Q: The target is immunity protein 50 of a polymorphic toxin system, from Rhodococcus.

Target sequence: MSWIEFLQDARSVRAIYGDVIPNLSEVEVHEIRFDTRGSSVILRLDLADYPLNPPPKWVEQQANTVQIELHFSEVRGVELSGWGTERRASLHVDEAPGSGYEVACIGASRLKMVARWIAIRKISAHQSAGLGGGVA

Starting minibinder: SKREEYLAELAEDFRKLLKENGFEVDDDAPSYVIKFRIPGENPFKIRLKGAPDFSLILRGNTIEITPYNPTKEEFEKFAEDLVKALKSN

This is the structural model for those sequences.
Amino acid sequence: MSWIEFLQDARSVRAIYGDVIPNLSEVEVHEIRFDTRGSSVILRLDLADYPLNPPPKWVEQQANTVQIELHFSEVRGVELSGWGTERRASLHVDEAPGSGYEVACIGASRLKMVARWIAIRKISAHQSAGLGGGVA
Amino acid sequence: SKREEYLAELAEDFRKLLKENGFEVDDDAPSYVIKFRIPGENPFKIRLKGAPDFSLILRGNTIEITPYNPTKEEFEKFAEDLVKALKSN
């Protein structure tokens, strides 16, 4: 089961990626935001995969990297360990017992939580300066 | 406002604690926001269960904390616990 099946609304991802769904095994996490008032977590990350048929605006921008903001709401059991400048991570999502989703983001920072809902808050593209980094 | 002054005082106390413990504090943030950097890779562990009323943002080696309406006691305890966690091996 693909991770997009757990989204409240996968239409934005499907519109951009069609049937070739991007994986979450190698993402670059730029921001982890905890908000205790709303019991929410927002992850802003770059996907490893660029769509085969990108939107015309992204072609005009010479974009090569897709960024998403994932919003996890009604979260509980939030644990964070580690901290560092390395942004590479693997994001894992599975169904939780009862309702909701077990979420783990494993990288320099390790984030674990259970969320009731998962949504795409934003999807955009930019040009990454990672050509030097793109050489294995 | 008196609420804004209160939050700014909490933030200033936290920034002083961070500076006293050798962390780089970013002074271009709003007065009620604490923004600071951890040098290099710094493994630490913190659990946010039962955390006071704030937001916390992690970006690379930068931590940004915005208190919303914590009690002074809750926030000072959190600040002390965070600094201890960041200084431990």
């Amino acid at each position: 089961m693909s991770w997009i099946e757990f989204l409240q609304d996968a239409r934005s991802v499907r519109a951009i990626y069609g049937d070739v769904i991007p994986n979450l095994s190698e993402v670059e996490v730029h921001e982890i935001r905890f908000d205790t008032r709303g019991s929410s977590v927002i992850l802003r990350l770059d996907l490893a995969d660029y769509p085969l048929n990108p939107p015309p605006k992204w072609v005009e921008q010479q974009a090569n990297t897709v960024q998403i903001e994932l919003h996890f709401s009604e979260v509980r059991g939030v644990e964070l360990s580690g901290w560092g400048t390395e942004r590479r991570a693997s994001l894992h999502v599975d169904e939780a017992p009862g309702s909701g989703y077990e979420v783990a983001c494993i990288g320099a920072s390790r984030l674990k939580m259970v969320a009731r809902w998962i949504a795409i808050r934003k999807i955009s593209a930019h040009q990454s300066a990672g050509l030097g980094g793109g050489v294995a | 406002s008196k609420r804004e002054e209160y939050l700014a005082e909490l933030a200033e106390d936290f920034r002083k604690l961070l500076k006293e413990n050798g962390f780089e504090v970013d002074d271009d943030a709003p007065s009620y926001v604490i923004k600071f950097r951890i040098p290099g890779e710094n493994p630490f562990k913190i659990r946010l269960k039962g955390a006071p009323d704030f937001s916390l943002i992690l970006r690379g080696n930068t931590i940004e904390i915005t208190p919303y309406n914590p009690t002074k006691e809750e926030f000072e305890k959190f600040a002390e616990d965070l600094v201890k966690a960041l200084k431990s091996n």

A: All structures and binding outcomes here are computed predictions, not measurements.

Q: In the first trial, where does I46P+Y68P stand relative to the starting binder?

A: Far behind in predicted binding, with no reliable placement on the target. Binder I46 originally makes a backbone hydrogen bond with target L80, and binder Y68 rests against target R37. Proline lacks an amide hydrogen and could disrupt strand pairing at 46, but either replacement may be responsible.

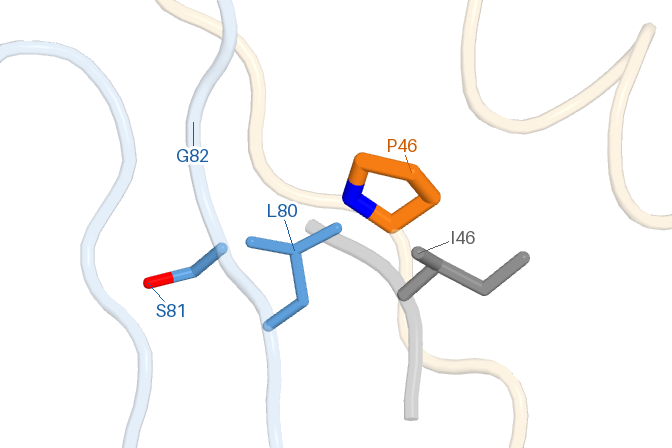
I46P overlaid on the earlier pose near target L80, S81 and G82, with the old side chain gray, the new one orange and target residues blue. Dashes in these pictures mark polar contacts in a single prediction; some don't hold up in repeat predictions, and the text doesn't count them.

Q: How does S55E alter the interaction with the target?

A: The predicted interaction is enhanced. S55, on the binder's third strand, only grazes target F34 and D35. The longer glutamate lies against target R33 and forms a salt bridge with it, which probably outweighs having the target's acidic D35 nearby. The S55E design becomes the parent sequence for the next replacements.

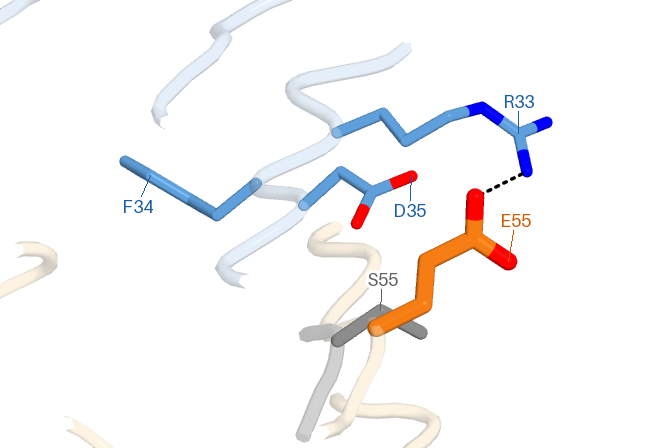
S55E beside target R33, F34 and D35.

Q: Does I46T+I57E reduce binding?

A: Yes, predicted binding falls. Binder position 46 trades packing against target F34 for a backbone bond with target L80. Binder I57 lies across target E31 and R33; glutamate there bridges to R33 but brings negative charge near E31, and binder R59 loses its bridge to E31. Charge conflict may contribute, though neither replacement is tested alone.

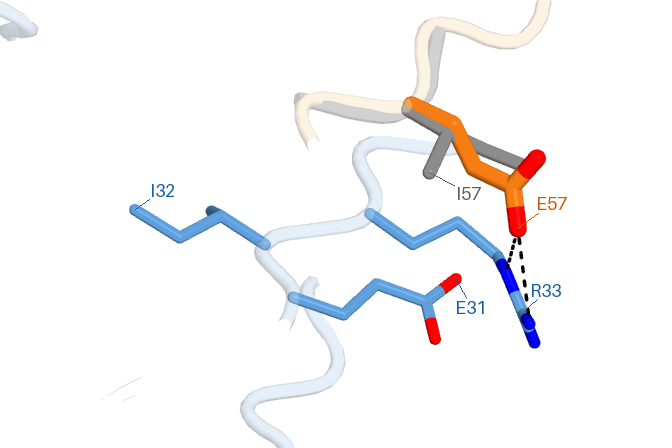
I57E beside target E31, I32 and R33.

Q: Is F54L+Y68L a stronger binder than the parent sequence?

A: Yes, it is predicted to be stronger. Binder position 54 keeps its hydrogen bonds and packing with target T36, while loop position 68 gives up a hydrogen bond and close contact with target R37. Elsewhere, binder N42 and L48 gain backbone bonds with target W83 and V78, and binder D53 bridges to R37. Smaller side chains may let the binder settle better. Both replacements carry forward.

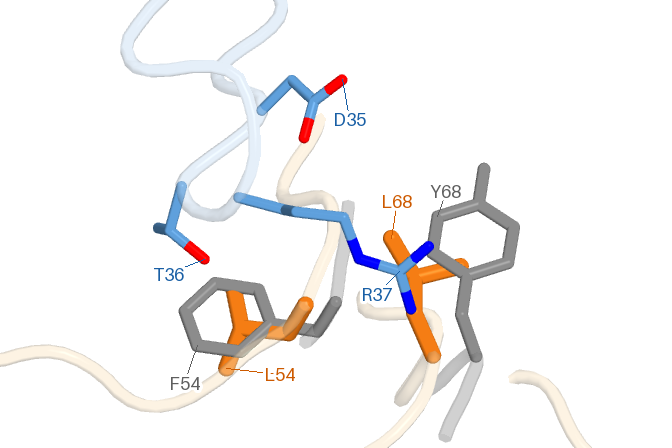
F54L+Y68L near target D35, T36 and R37.

Q: True or false: E55L+L56E would outperform the parent sequence.

A: False, it is predicted to underperform badly, and no dependable bound arrangement emerges. Leucine cannot make binder E55's salt bridge to target R33, and glutamate puts a charge where binder L56 meets the ring of target F34. Either mismatch could be costly.

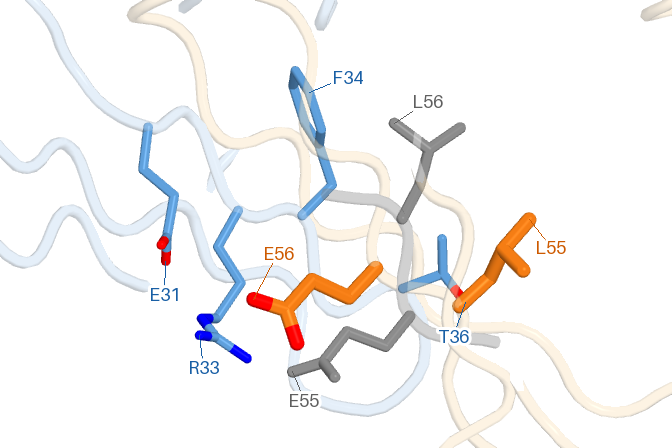
E55L+L56E overlaid on the earlier pose near target E31, R33, F34 and T36.

Q: Would E55D hurt the binder's grip?

A: Yes, modelled binding weakens greatly. Aspartate keeps the charge but loses both the packing and the salt bridge with target R33, and sits near the target's negative D35. Being one carbon shorter, it apparently meets the repulsion without reaching the attraction.

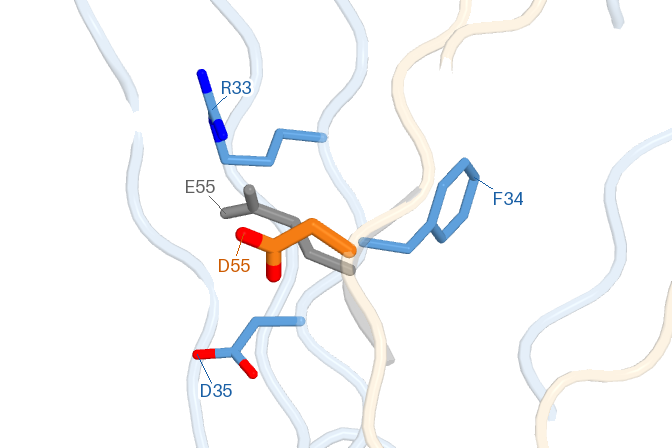
E55D beside target R33, F34 and D35.

Q: Where does N61Y stand relative to the parent sequence?

A: Behind it in predicted binding. Binder loop residue N61 touches target W83 and T85, whereas tyrosine keeps only T85. Binder I38 also loses contact with W83, suggesting that the bulky ring disturbs the fit around this tryptophan.

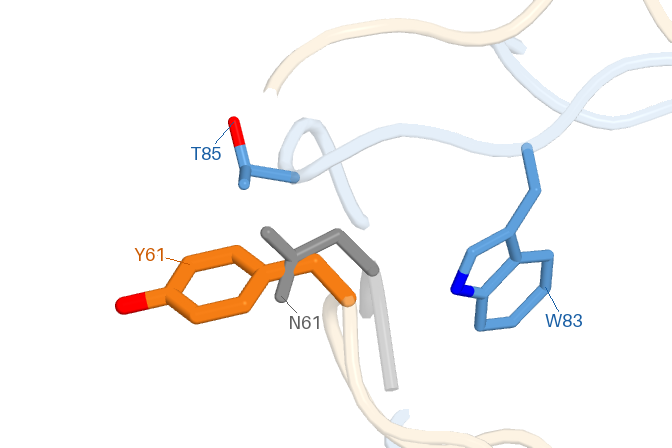
N61Y near target W83 and T85.

Q: What does F44L do to the interaction?

A: It enhances the predicted interaction. In this binder loop, leucine keeps the backbone bond with target G82 and the contact with target W83, although it no longer presses against G82. Binder L58 shifts its packing from target I32 to F34. A smaller hydrophobic group may fit more comfortably, but the contacts give no clear cause. F44L joins the parent sequence.

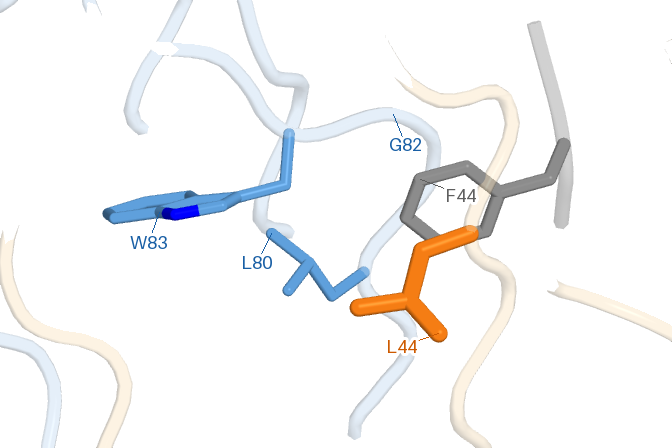
F44L beside target L80, G82 and W83.

Q: Does K35R+T71S reduce binding?

A: No, predicted binding holds about level. Binder position 35, on the first strand, and position 71, in a loop, have no consistent contact with the target before or after these conservative replacements. The parent sequence stays as it is.

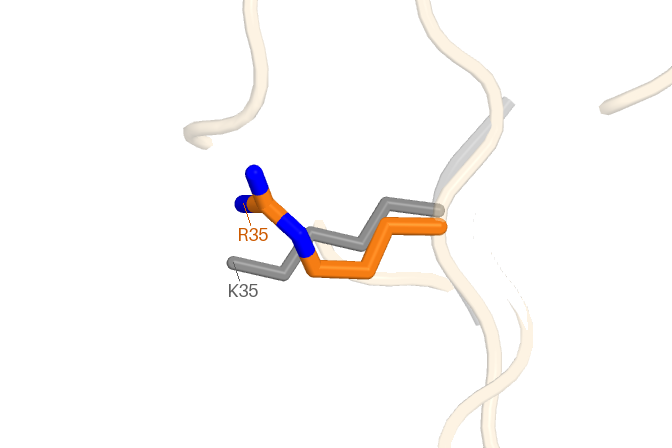
K35R, with no target residue close enough to draw.

Q: Is E80K+L82F a stronger binder than the parent sequence?

A: No, it is predicted to be weaker. Both positions lie in the binder's second helix, and neither engages the target before or after. Binder K45 and D53 gain salt bridges with target E79 and R37, while binder L68 loses the contact it now has with R37. These shifts do not readily explain the decline.

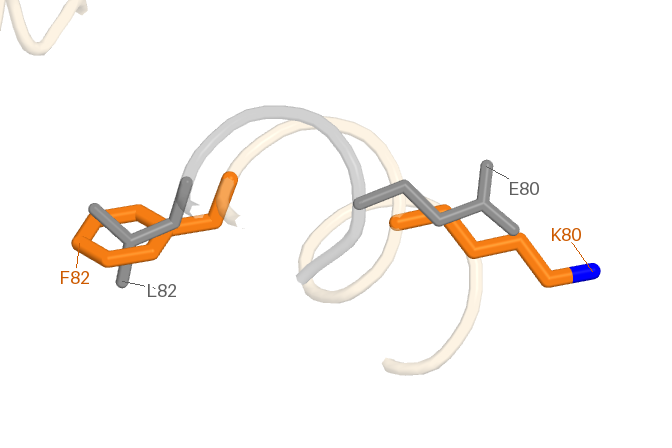
E80K+L82F, with no target residue close enough to draw.

Q: True or false: E80K alone would outperform the parent sequence.

A: False, it is expected to do far worse. Neither side chain contacts the target steadily, yet binder L58 moves from target F34 to I32 and binder L68 leaves target R37. The charge reversal may act indirectly, through the binder's fold or overall charge. The previous trial's smaller loss suggests that L82F partly offsets it.

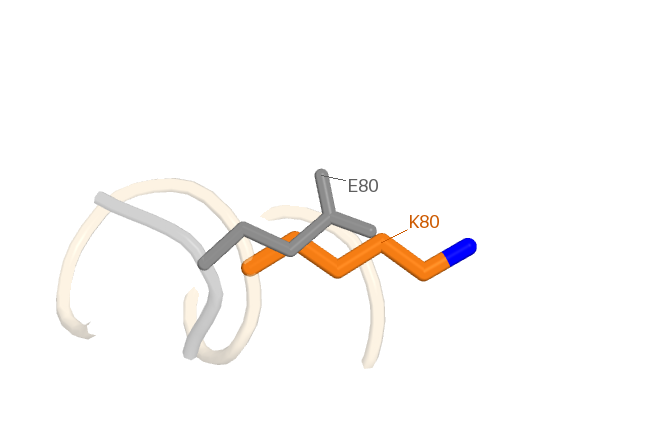
E80K, with no target residue near enough to show.

Q: Would G40E loosen the binder's hold?

A: Yes, predicted binding weakens. Binder G40 only skims target W83 and G84, and glutamate adds just a glancing contact with target T85. Nearby, binder N42 loses its backbone bond with W83, so the loop may depend on glycine's flexibility.

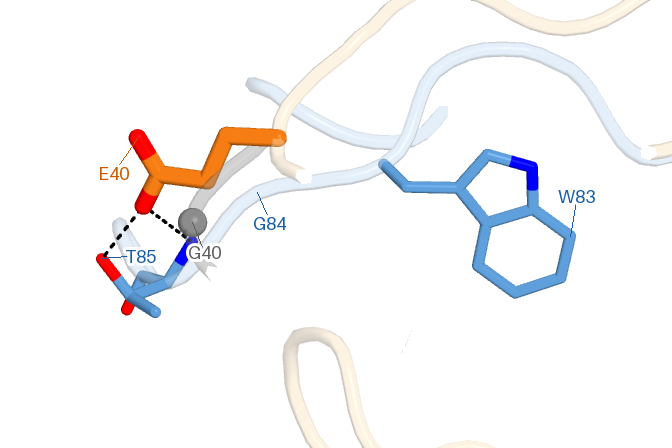
G40E near target W83, G84 and T85.

Q: Where does L56P+L68R place against the parent sequence?

A: Far behind in the predictions, with no trustworthy docked position. Binder L56 normally packs against target F34 and pairs with its backbone, an arrangement proline is likely to break. Arginine at binder position 68 would also put positive charge near target R37. This trial cannot separate the two effects.

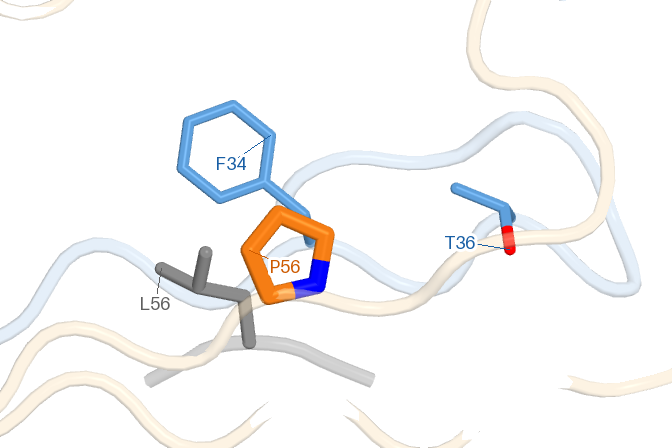
L56P with target F34 and T36.

Q: How does L58A change the interaction?

A: The modelled interaction is diminished. L58, on the binder's third strand, nestles among target F34, L80 and W83. Alanine preserves the backbone bond with target I32 but loses that packing, presumably leaving the hydrophobic patch underfilled.

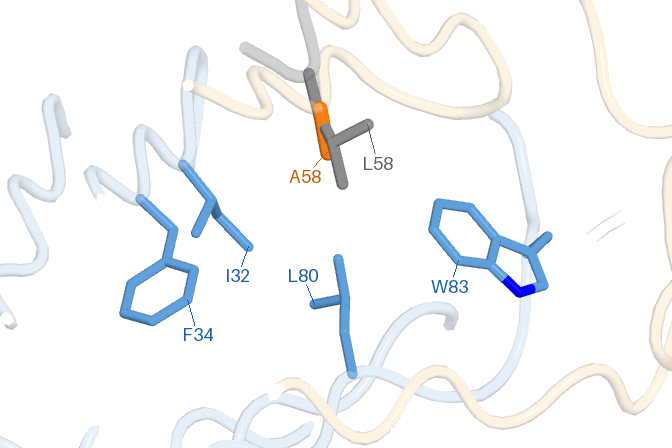
L58A among target I32, F34, L80 and W83.

Q: Does L58Y reduce binding?

A: Yes, predicted binding drops sharply. Tyrosine keeps the backbone bond, contacts target I32, L80 and W83, and adds a hydrogen bond to target S109. However, it loses target F34, and the bonds from binder N42 to target W83 and binder R47 to target E79 disappear. The ring may be too large to fit without displacing its neighbours.

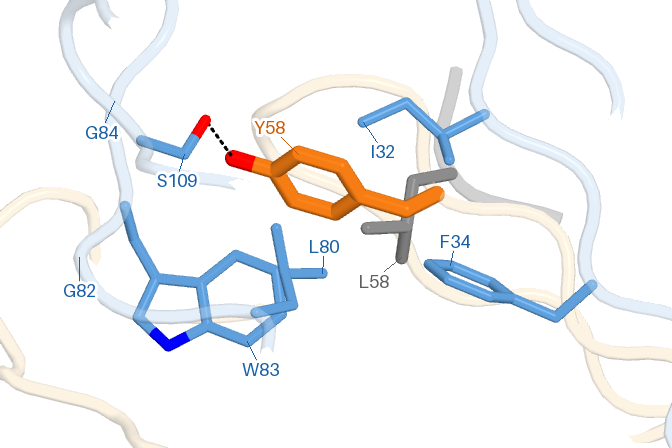
L58Y among target I32, F34, L80, W83 and S109.

Q: Does L54D make a stronger binder than the parent sequence?

A: No, a far weaker one by prediction. Aspartate retains the backbone bonds with target T36 but replaces leucine's packing with another hydrogen bond. Binder L68 loses target R37, which gains a salt bridge with binder E74. Since phenylalanine and leucine both pack here, polar bonds seem a poor substitute for a hydrophobic side chain.

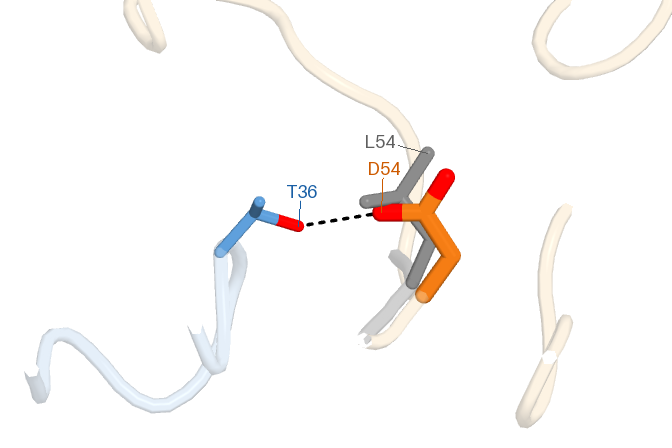
L54D beside target T36.

Q: True or false: I46Y+R47L would beat the parent sequence.

A: False, its computed binding is much poorer. On the binder's second strand, position 46 loses its backbone bond with target L80 and hardly reaches that residue. Binder position 47 still touches target E79, but leucine cannot form arginine's salt bridge. Both losses plausibly loosen this edge of the interface.

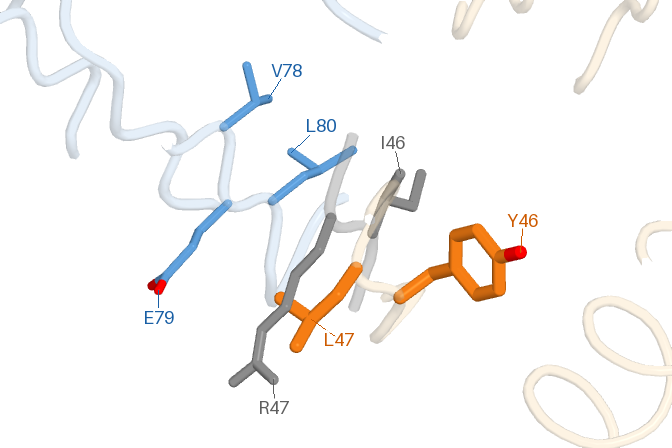
I46Y+R47L along target V78, E79 and L80.

Q: Would L56Y hurt the binder's grip?

A: Yes, it is predicted to weaken it severely. Tyrosine keeps leucine's backbone bond and packing with target F34, but binder N42, L44 and I46 lose their backbone bonds with target W83, G82 and L80. The larger ring probably wedges that neighbouring stretch away.

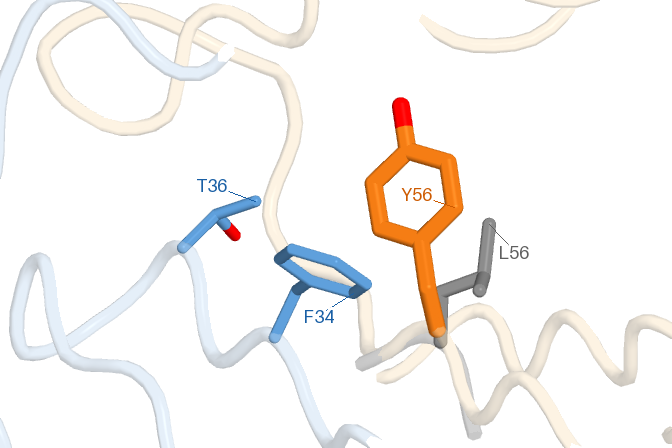
L56Y beside target F34 and T36.

Q: Which design comes out best overall?

A: The one carrying F44L+F54L+S55E+Y68L. Its predicted binding is far better than the starting binder's, and its interface is modelled with confidence.

Final sequence: SKREEYLAELAEDFRKLLKENGFEVDDDAPSYVIKFRIPGENPLKIRLKGAPDLELILRGNTIEITPLNPTKEEFEKFAEDLVKALKSN

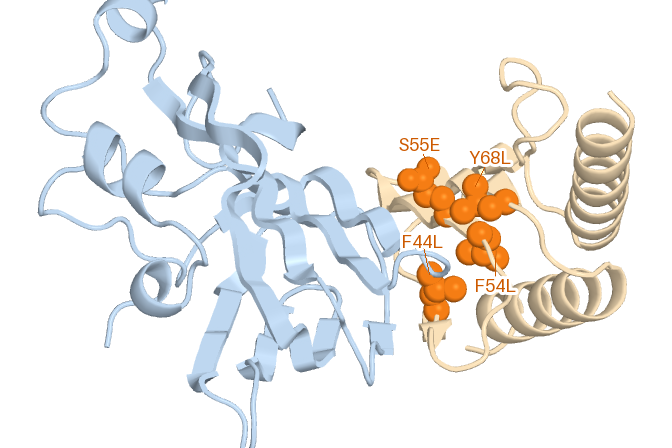
The whole final complex, with the target pale blue, the binder pale orange and the side chains of F44L+F54L+S55E+Y68L as orange spheres.

Q: What does this target want from a binder?

A: The predictions favor backbone pairing along two stretches. Binder L54, L56 and L58 pair with target T36, F34 and I32, while binder N42, L44, I46 and L48 pair with target W83, G82, L80 and V78.

On that framework, they favor medium-sized hydrophobic side chains. Leucine does better than phenylalanine at binder position 44, aspartate at 54, tyrosine at 56, and either alanine or tyrosine at 58. Charged side chains appear to need reach as well as the matching sign: glutamate at binder position 55 bridges to target R33 where aspartate does not. Binder R47 and R59 supply the opposite charge for target E79 and E31.

The predictions argue against proline in the pairing strands, acidic residues at hydrophobic contacts and bulky rings that crowd the interface, although some of that evidence comes from paired replacements. They also favor keeping binder G40, N61 and E80, the last despite its lack of steady contact with the target.